# An antibody Fv against a Microbacterium PqqD family protein

A glutamate projects from a helix of this Microbacterium PqqD family protein, with an aspartate beside it and a hydrophobic patch close by.

Target sequence: MSIGVAPSVGVEIADDAVYAAALPDGPIIVLRDSAQLIWQEAVGRERDQAIAAIAGLTGEAEGAISGPFHAFVDELVALGLLRED

Starting design: VH: DVQLQESGPSLVKPSQTLSLTCSVTGDSITSNLWSWIRKFPGNRLEYMGYVRPKGGTIYNPSLKSRISITRDTSKNQYYLDLNSVTTEDTATYYCANSIREYWGQGTLVTVSA VL: DIVLTQSPATLSVTPGNSVSLSCRASQSTDFLLHWYQQKSHESPRLLIKAADTRVSGIPSRFSGSGSGTDFTLSINSVETEDFGMYFCQQAFTGARTFGGGTKLEIK

Predicted complex (target, then binder):
Amino acid sequence: MSIGVAPSVGVEIADDAVYAAALPDGPIIVLRDSAQLIWQEAVGRERDQAIAAIAGLTGEAEGAISGPFHAFVDELVALGLLRED
Amino acid sequence: DVQLQESGPSLVKPSQTLSLTCSVTGDSITSNLWSWIRKFPGNRLEYMGYVRPKGGTIYNPSLKSRISITRDTSKNQYYLDLNSVTTEDTATYYCANSIREYWGQGTLVTVSA
Amino acid sequence: DIVLTQSPATLSVTPGNSVSLSCRASQSTDFLLHWYQQKSHESPRLLIKAADTRVSGIPSRFSGSGSGTDFTLSINSVETEDFGMYFCQQAFTGARTFGGGTKLEIK
Repeated sequence: MSIGVAPSVGVEIADDAVYAAALPDGPIIVLRDSAQLIWQEAVGRERDQAIAAIAGLTGEAEGAISGPFHAFVDELVALGLLRED
Repeated sequence: DVQLQESGPSLVKPSQTLSLTCSVTGDSITSNLWSWIRKFPGNRLEYMGYVRPKGGTIYNPSLKSRISITRDTSKNQYYLDLNSVTTEDTATYYCANSIREYWGQGTLVTVSA
Repeated sequence: DIVLTQSPATLSVTPGNSVSLSCRASQSTDFLLHWYQQKSHESPRLLIKAADTRVSGIPSRFSGSGSGTDFTLSINSVETEDFGMYFCQQAFTGARTFGGGTKLEIK
């Protein structure tokens, strides 16, 4: 099951942030630093693949990444910003 | 509408395992995240952990290996086990859905000899 | 882990006046900060999710603002049913930490 952007959420990816908003009237949220990294590596991937990609980019062990990764993605799915198919 | 109801003993002895059940109606426990939260005397809330749709769990690090959250999908119930309790675990225990929009009524559990 | 400090601890107000409750995080929680109300003998009630989004059915006198480390819950024209405890919660980490609460009471 791969992670995707939820229906009716608009996204713009910039060098230093991800900007997302639930359309039409949701506020623009700004994801920076670790939140940005998790979003960018998660969208279009399965969770295990995203964790491996983040480990490769940061040099951190997958075991240190998986907990924070799951907690963040779970909350964004619960909020209706991400979905898993 | 989603409804959650806690059940279990109101009195548990120190060193034993506190075991609670949350019964859910109006939603499937396989389609959402399901949480346990507790409130200590003195109005302090502590998030304990949750179970994911596929059955994986995320726990508050402060509870480490003492906590276990499980479920029975055929009964649409999920459970809390807290091992090796002390009087400091005396609290009102709540179950809640993914974004904590729906909560159970809470059940007071007293840990006392 | 992330510590949430709520201030003031107690806020005494005459109904009809407006108030602001503060929640400050020790580290950024991004936008993942939620607000709850708990009245005596009731379960907590989610008021505001994701810093500023009012939950369906919550009166418009409640609003949230802030991001990162500084967050505010505002109550415009406090009504007698609003007295009780208010808690913030970060959901950026698995600890999903709650603040210590602000008690809103009648002056």

Structures and changes in binding are all computed here; none is measured. Antibody residues are marked VH or VL and numbered sequentially along each chain; unmarked residues are the target's.

Initially, that glutamate, E75, forms salt bridges with VH R100 and VL R96 and a hydrogen bond with VL H34. Each candidate is made from, and compared with, the current lead, beginning with the starting design.

## The acidic helix and its flanks

Q: VH L33 rests on D74, VH I99 on A78 and L79, and VL H34 hydrogen-bonds to E75. Should we expect VH L33H/I99Y with VL H34M to boost binding?

A: No, expect a steep decline. No reliable complex emerges. Methionine cannot replace histidine's hydrogen bond, and the new rings may crowd the helix.

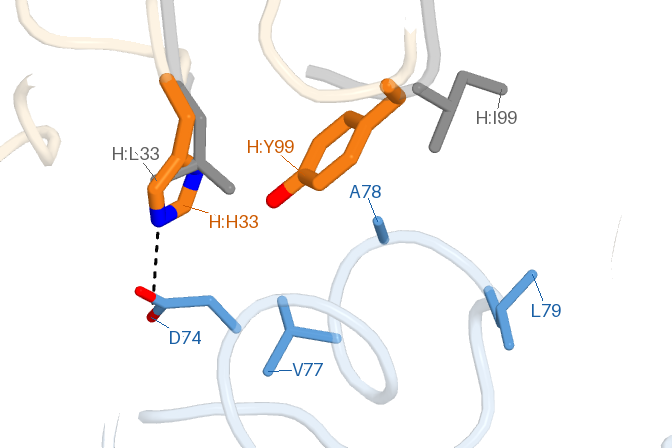
VH I99Y/L33H near D74, A78 and L79, with old side chains gray, new ones orange and target residues blue. Only one of the repeated predictions is pictured each time, with dashes for its possible hydrogen bonds; the text follows the consensus of the predictions, so the two can differ.

Q: VL D30 touches A35, and VL F92 lies against F72. After VL D30G/F92L, does the binder attach better?

A: No, it is predicted to attach less well. Leucine still meets F72, but glycine makes no lasting contact, and VL F31 leaves L76 and L81. A more flexible CDR-L1 could be responsible.

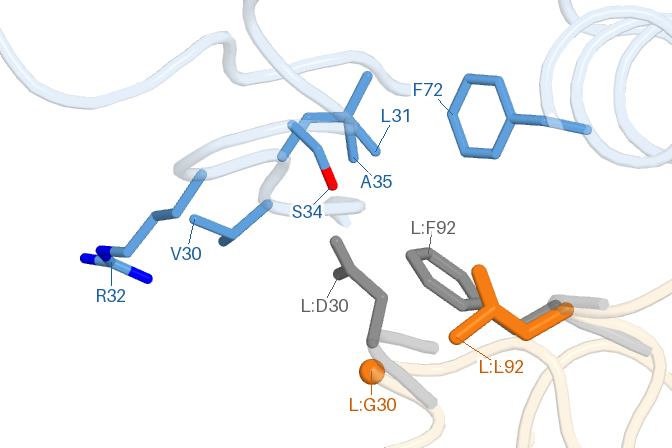
VL F92L/D30G near A35 and F72.

Q: VH R52 contacts H70 and forms a salt bridge with D74, VL F92 meets F72, and VL G94 grazes A71. Does VH R52A with VL F92Y/G94R improve affinity?

A: No, predicted affinity drops sharply. Tyrosine keeps F72 and the new arginine reaches G67, but alanine loses the target and VL R96 stops packing against E75. The missing D74 salt bridge is a plausible cause.

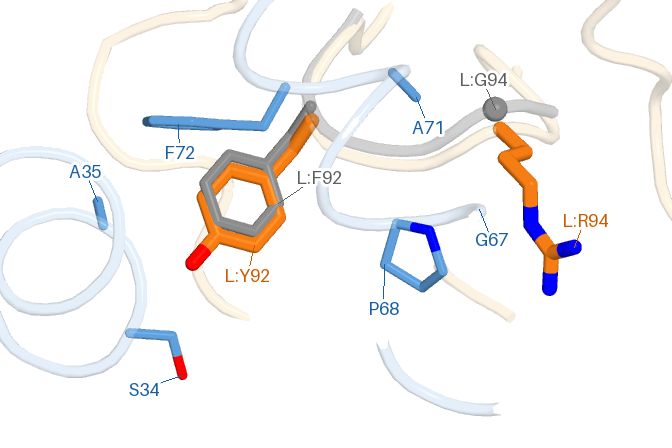
VL F92Y/G94R near G67, A71 and F72.

Q: VH R100 pairs with E75, while VL A50 and VL G94 brush L79 and A71, respectively. Will the target be bound less tightly after VH R100D with VL A50P/G94Y?

A: Yes, far less tightly in the prediction, with no dependable placement. Aspartate probably repels E75, though the other mutations may contribute.

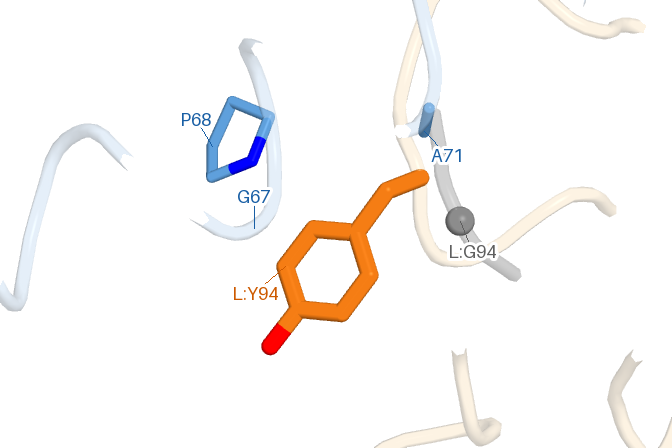
VL G94Y near G67, P68 and A71.

Q: VL L32 nestles among F72, E75 and L76; VL R96 binds E75 and the A71 backbone. If the binder carried VL L32W/R96H, would binding get stronger?

A: No, computed binding would weaken greatly, and the arrangement becomes uncertain. Histidine is shorter than arginine and mostly uncharged, so it probably cannot keep both bonds. Tryptophan may also be too large.

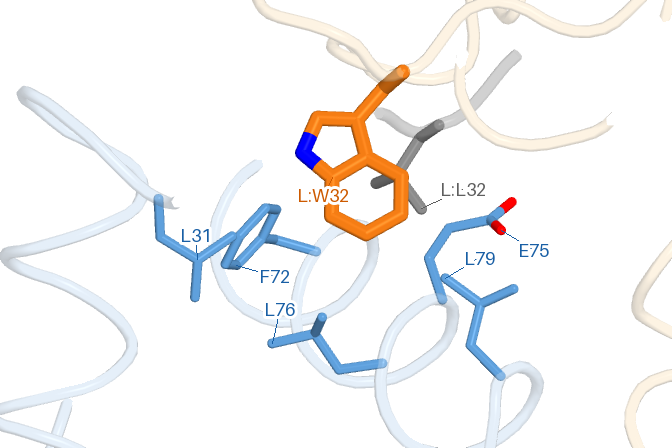
VL L32W near F72, E75 and L76.

Q: VH L33, VH Y50 and VH R52 surround D74, offering packing, a hydrogen bond and a salt bridge. Suppose VH L33M/Y50D/R52Y were present. Would this be a poorer binder?

A: Yes, a much poorer one is predicted, without a credible pose. D74 loses its positive partner and probably faces another acid.

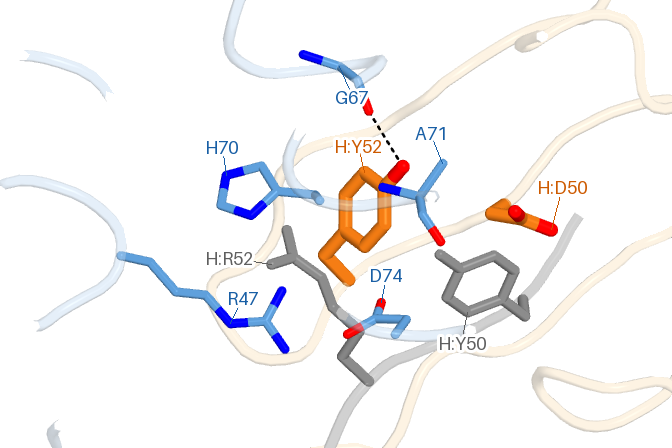
VH R52Y/Y50D near H70 and D74.

## The rim and the helix face

Q: VL D30 touches A35, and VL D52 in CDR-L2 rests on P27. Should we expect VL D30E/D52T to boost binding?

A: Yes, a boost is predicted, and this candidate becomes the current lead. Glutamate keeps A35, while threonine only skims P27. Longer reach or one less acid facing this acidic target might help; the mutations are not tested separately.

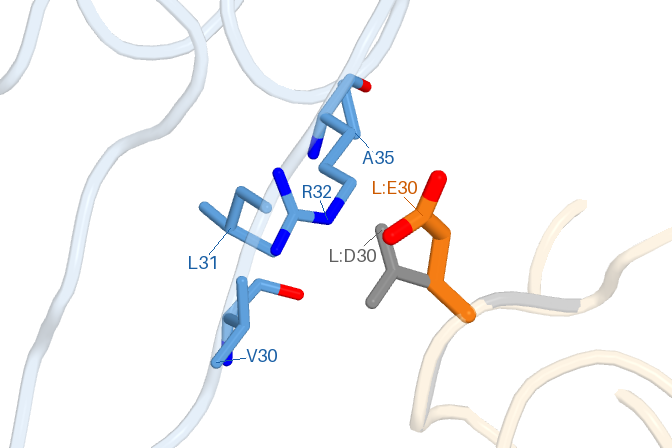
VL D30E near R32 and A35.

Q: VH R52 now hydrogen-bonds to H70 as well as pairing with D74, and VH I99 touches A78. After VH R52Y/I99G, does the binder attach better?

A: No, modelled attachment is far weaker. Tyrosine hydrogen-bonds to D74 but supplies no charge and loses H70, while glycine abandons A78. Either loss could be costly.

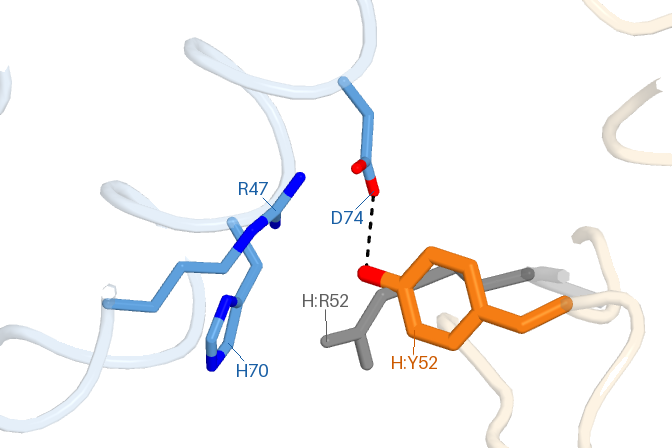
VH R52Y near R47, H70 and D74.

Q: VL L32 contacts F72, E75 and L76, VL A91 abuts E75, and VL G94 grazes A71. Does VL L32F/A91K/G94M improve affinity?

A: No, predicted affinity drops. Phenylalanine adds L31 and L79, and methionine reaches G67 and P68. However, lysine presses on E75 without forming a salt bridge, and VH R100 loses its own. Extra packing apparently does not compensate.

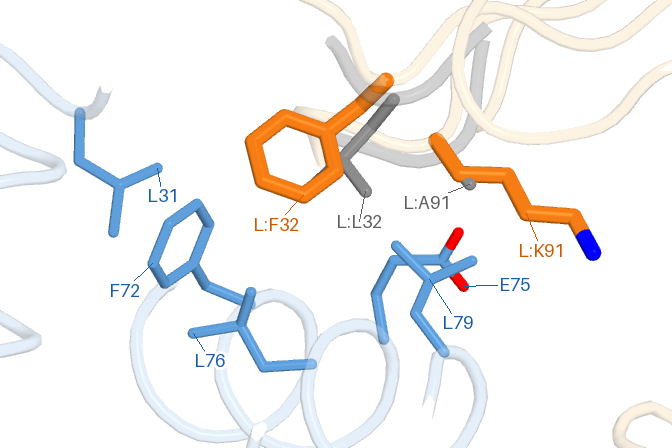
VL L32F/A91K near L31, F72, E75 and L79.

Q: VL L32 and VL A91 both border E75, with the leucine also touching F72 and L76. Will the target be bound less tightly after VL L32E/A91R?

A: Yes, much less tightly by prediction, and no trustworthy pose results. Glutamate likely suits neither hydrophobic neighbors nor E75, and arginine may not fit in alanine's place.

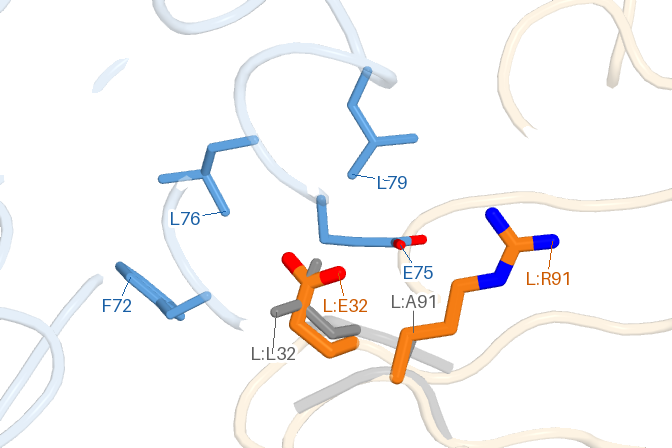
VL L32E/A91R, laid onto the earlier design's pose, near F72, E75 and L76.

Q: VL E30 lies against A35, and VL A91 against E75. If the binder carried VL E30V/A91K, would binding get stronger?

A: No, it is expected to weaken greatly. Valine only brushes V30, L31 and A35, and VL L32 loses L76. Lysine again meets E75 while the VH R100 salt bridge disappears, suggesting that it displaces an established partner.

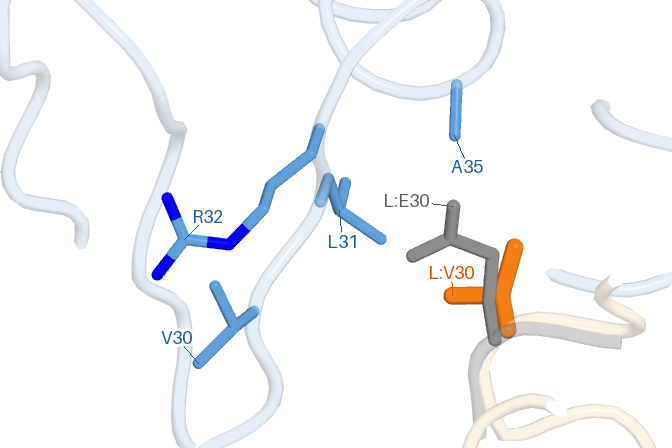
VL E30V near V30, L31 and A35.

## The loop contacts around P27 and R32

Q: VH K54 barely reaches M1, and VL T53 barely reaches P27. Suppose VH K54S and VL T53Q were present. Would this be a poorer binder?

A: No, a better one is predicted, and it becomes the current lead. Serine makes no stable contact, but glutamine settles against P27. Its extra length may explain the gain, though serine's share is unknown.

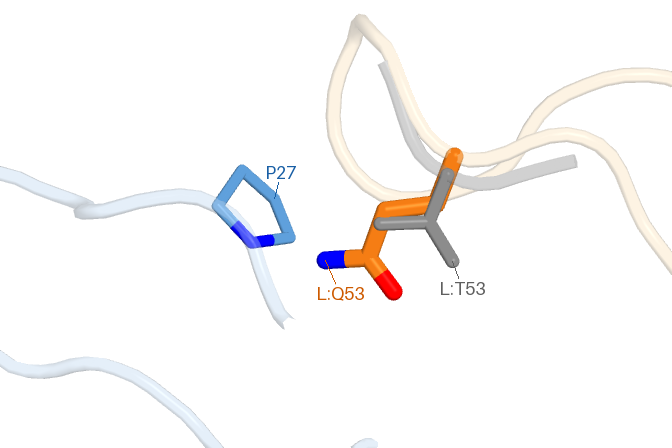
VL T53Q near P27.

Q: VH R100 pairs with E75, and VL E30 now hydrogen-bonds to the R32 backbone besides touching A35. Should we expect VH R100M with VL E30I to boost binding?

A: No, expect a decline. Methionine loses the target, and isoleucine meets F72 instead of R32 and A35. Hydrophobic side chains seem poor substitutes for these polar links.

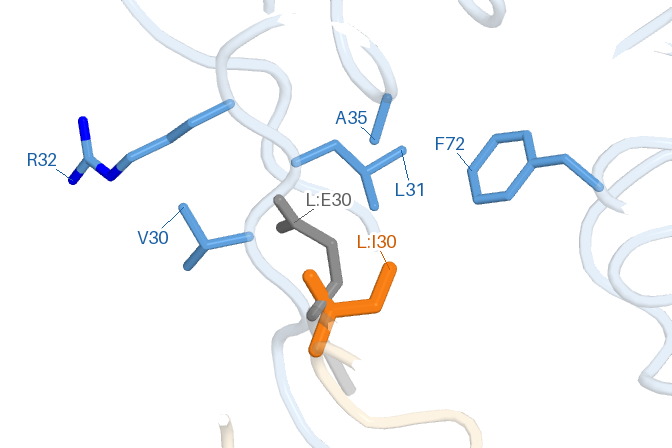
VL E30I near R32, A35 and F72.

## The G67 to A71 stretch

Q: VL G94 grazes A71, while VL T29 and VL A95 make no lasting contact. After VL T29V/G94E/A95S, does the binder attach better?

A: Yes, it is predicted to attach better and becomes the current lead. Glutamate lies against G67 and P68, plausibly extending the interface. Valine and serine stay clear of the target but could influence loop shape.

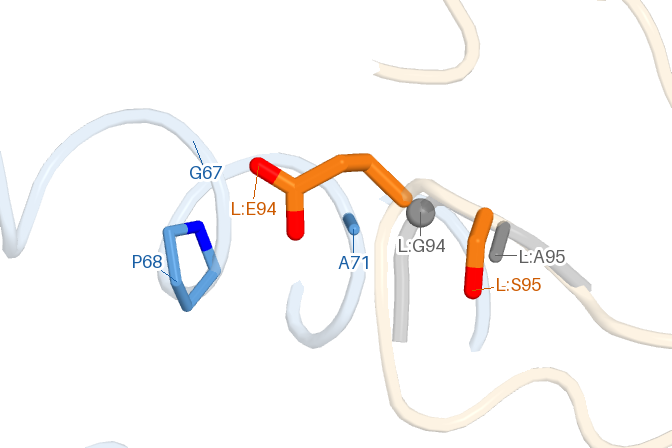
VL G94E/A95S near G67, P68 and A71.

Q: VL T93 skims A71, and VL E94 covers G67 and P68. Does VL T93V/E94R improve affinity?

A: No, computed affinity drops. Valine still skims A71, arginine keeps only G67, and the salt bridge between VH R52 and D74 is lost. Added positive charge may unsettle the binder's other arginines.

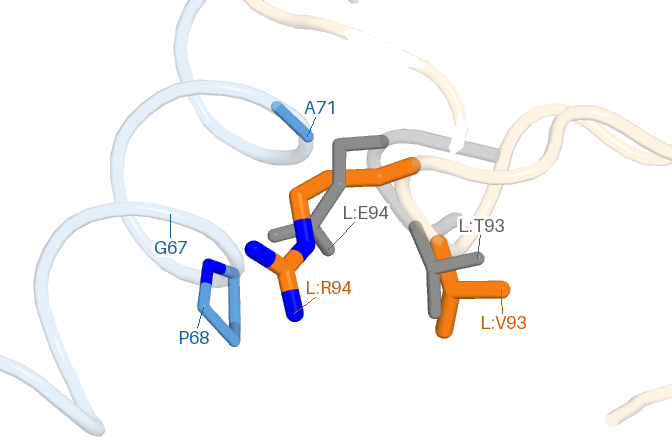
VL E94R/T93V near G67, P68 and A71.

Q: VH I58 rests on H70, and VL A91 on E75. Will the target be bound less tightly after VH I58V with VL A91G?

A: No, about equally tightly in the prediction, so the current lead stays. Both contacts become faint, while VL H34 regains L79. These positions seem to tolerate smaller residues.

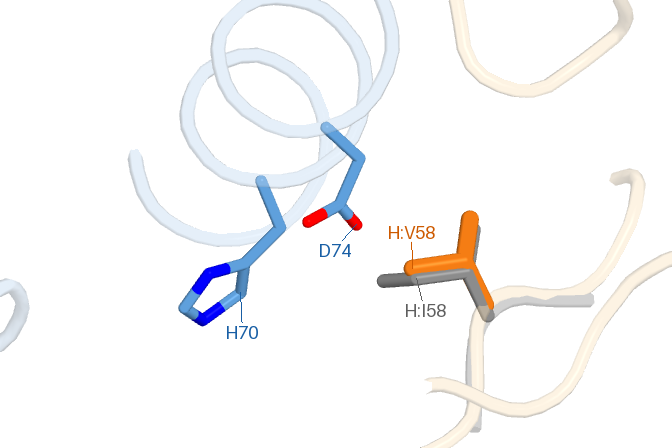
VH I58V near H70 and D74.

## What the target wants

The best design carries VH K54S and VL T29V/D30E/D52T/T53Q/G94E/A95S. It is predicted to bind far better than the start, with a confidently modelled interface.

Final design: VH: DVQLQESGPSLVKPSQTLSLTCSVTGDSITSNLWSWIRKFPGNRLEYMGYVRPSGGTIYNPSLKSRISITRDTSKNQYYLDLNSVTTEDTATYYCANSIREYWGQGTLVTVSA VL: DIVLTQSPATLSVTPGNSVSLSCRASQSVEFLLHWYQQKSHESPRLLIKAATQRVSGIPSRFSGSGSGTDFTLSINSVETEDFGMYFCQQAFTESRTFGGGTKLEIK

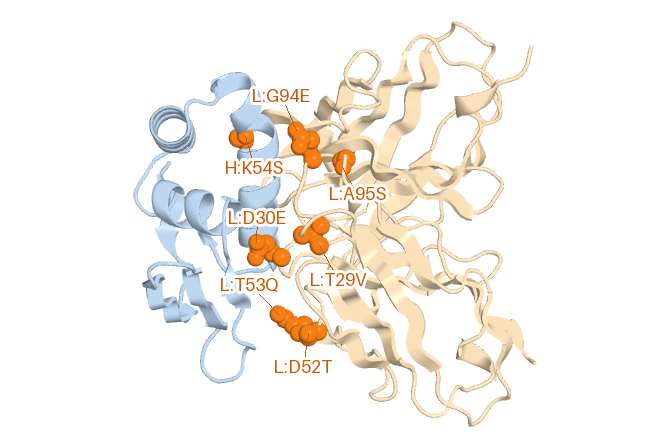
The final complex, with the target pale blue, the binder pale orange and side chains that differ from the start as orange spheres.

The predictions favor keeping charged and hydrogen-bonding partners for both acids: VH R100, VL R96 and VL H34 for E75, and VH R52 and VH Y50 for D74. Beside them, hydrophobic VL F31, VL L32 and VL F92 cover the patch that includes F72, L76 and L79.

At the rim, the predictions favor long polar side chains: VL E30 at R32 and A35, VL Q53 at P27, and VL E94 at G67 and P68. They argue against removing the anchoring arginines, placing acids next to D74 or E75, and putting long basic residues at VL 91 or VL 94. Because every candidate combines mutations, each single-position preference remains an inference.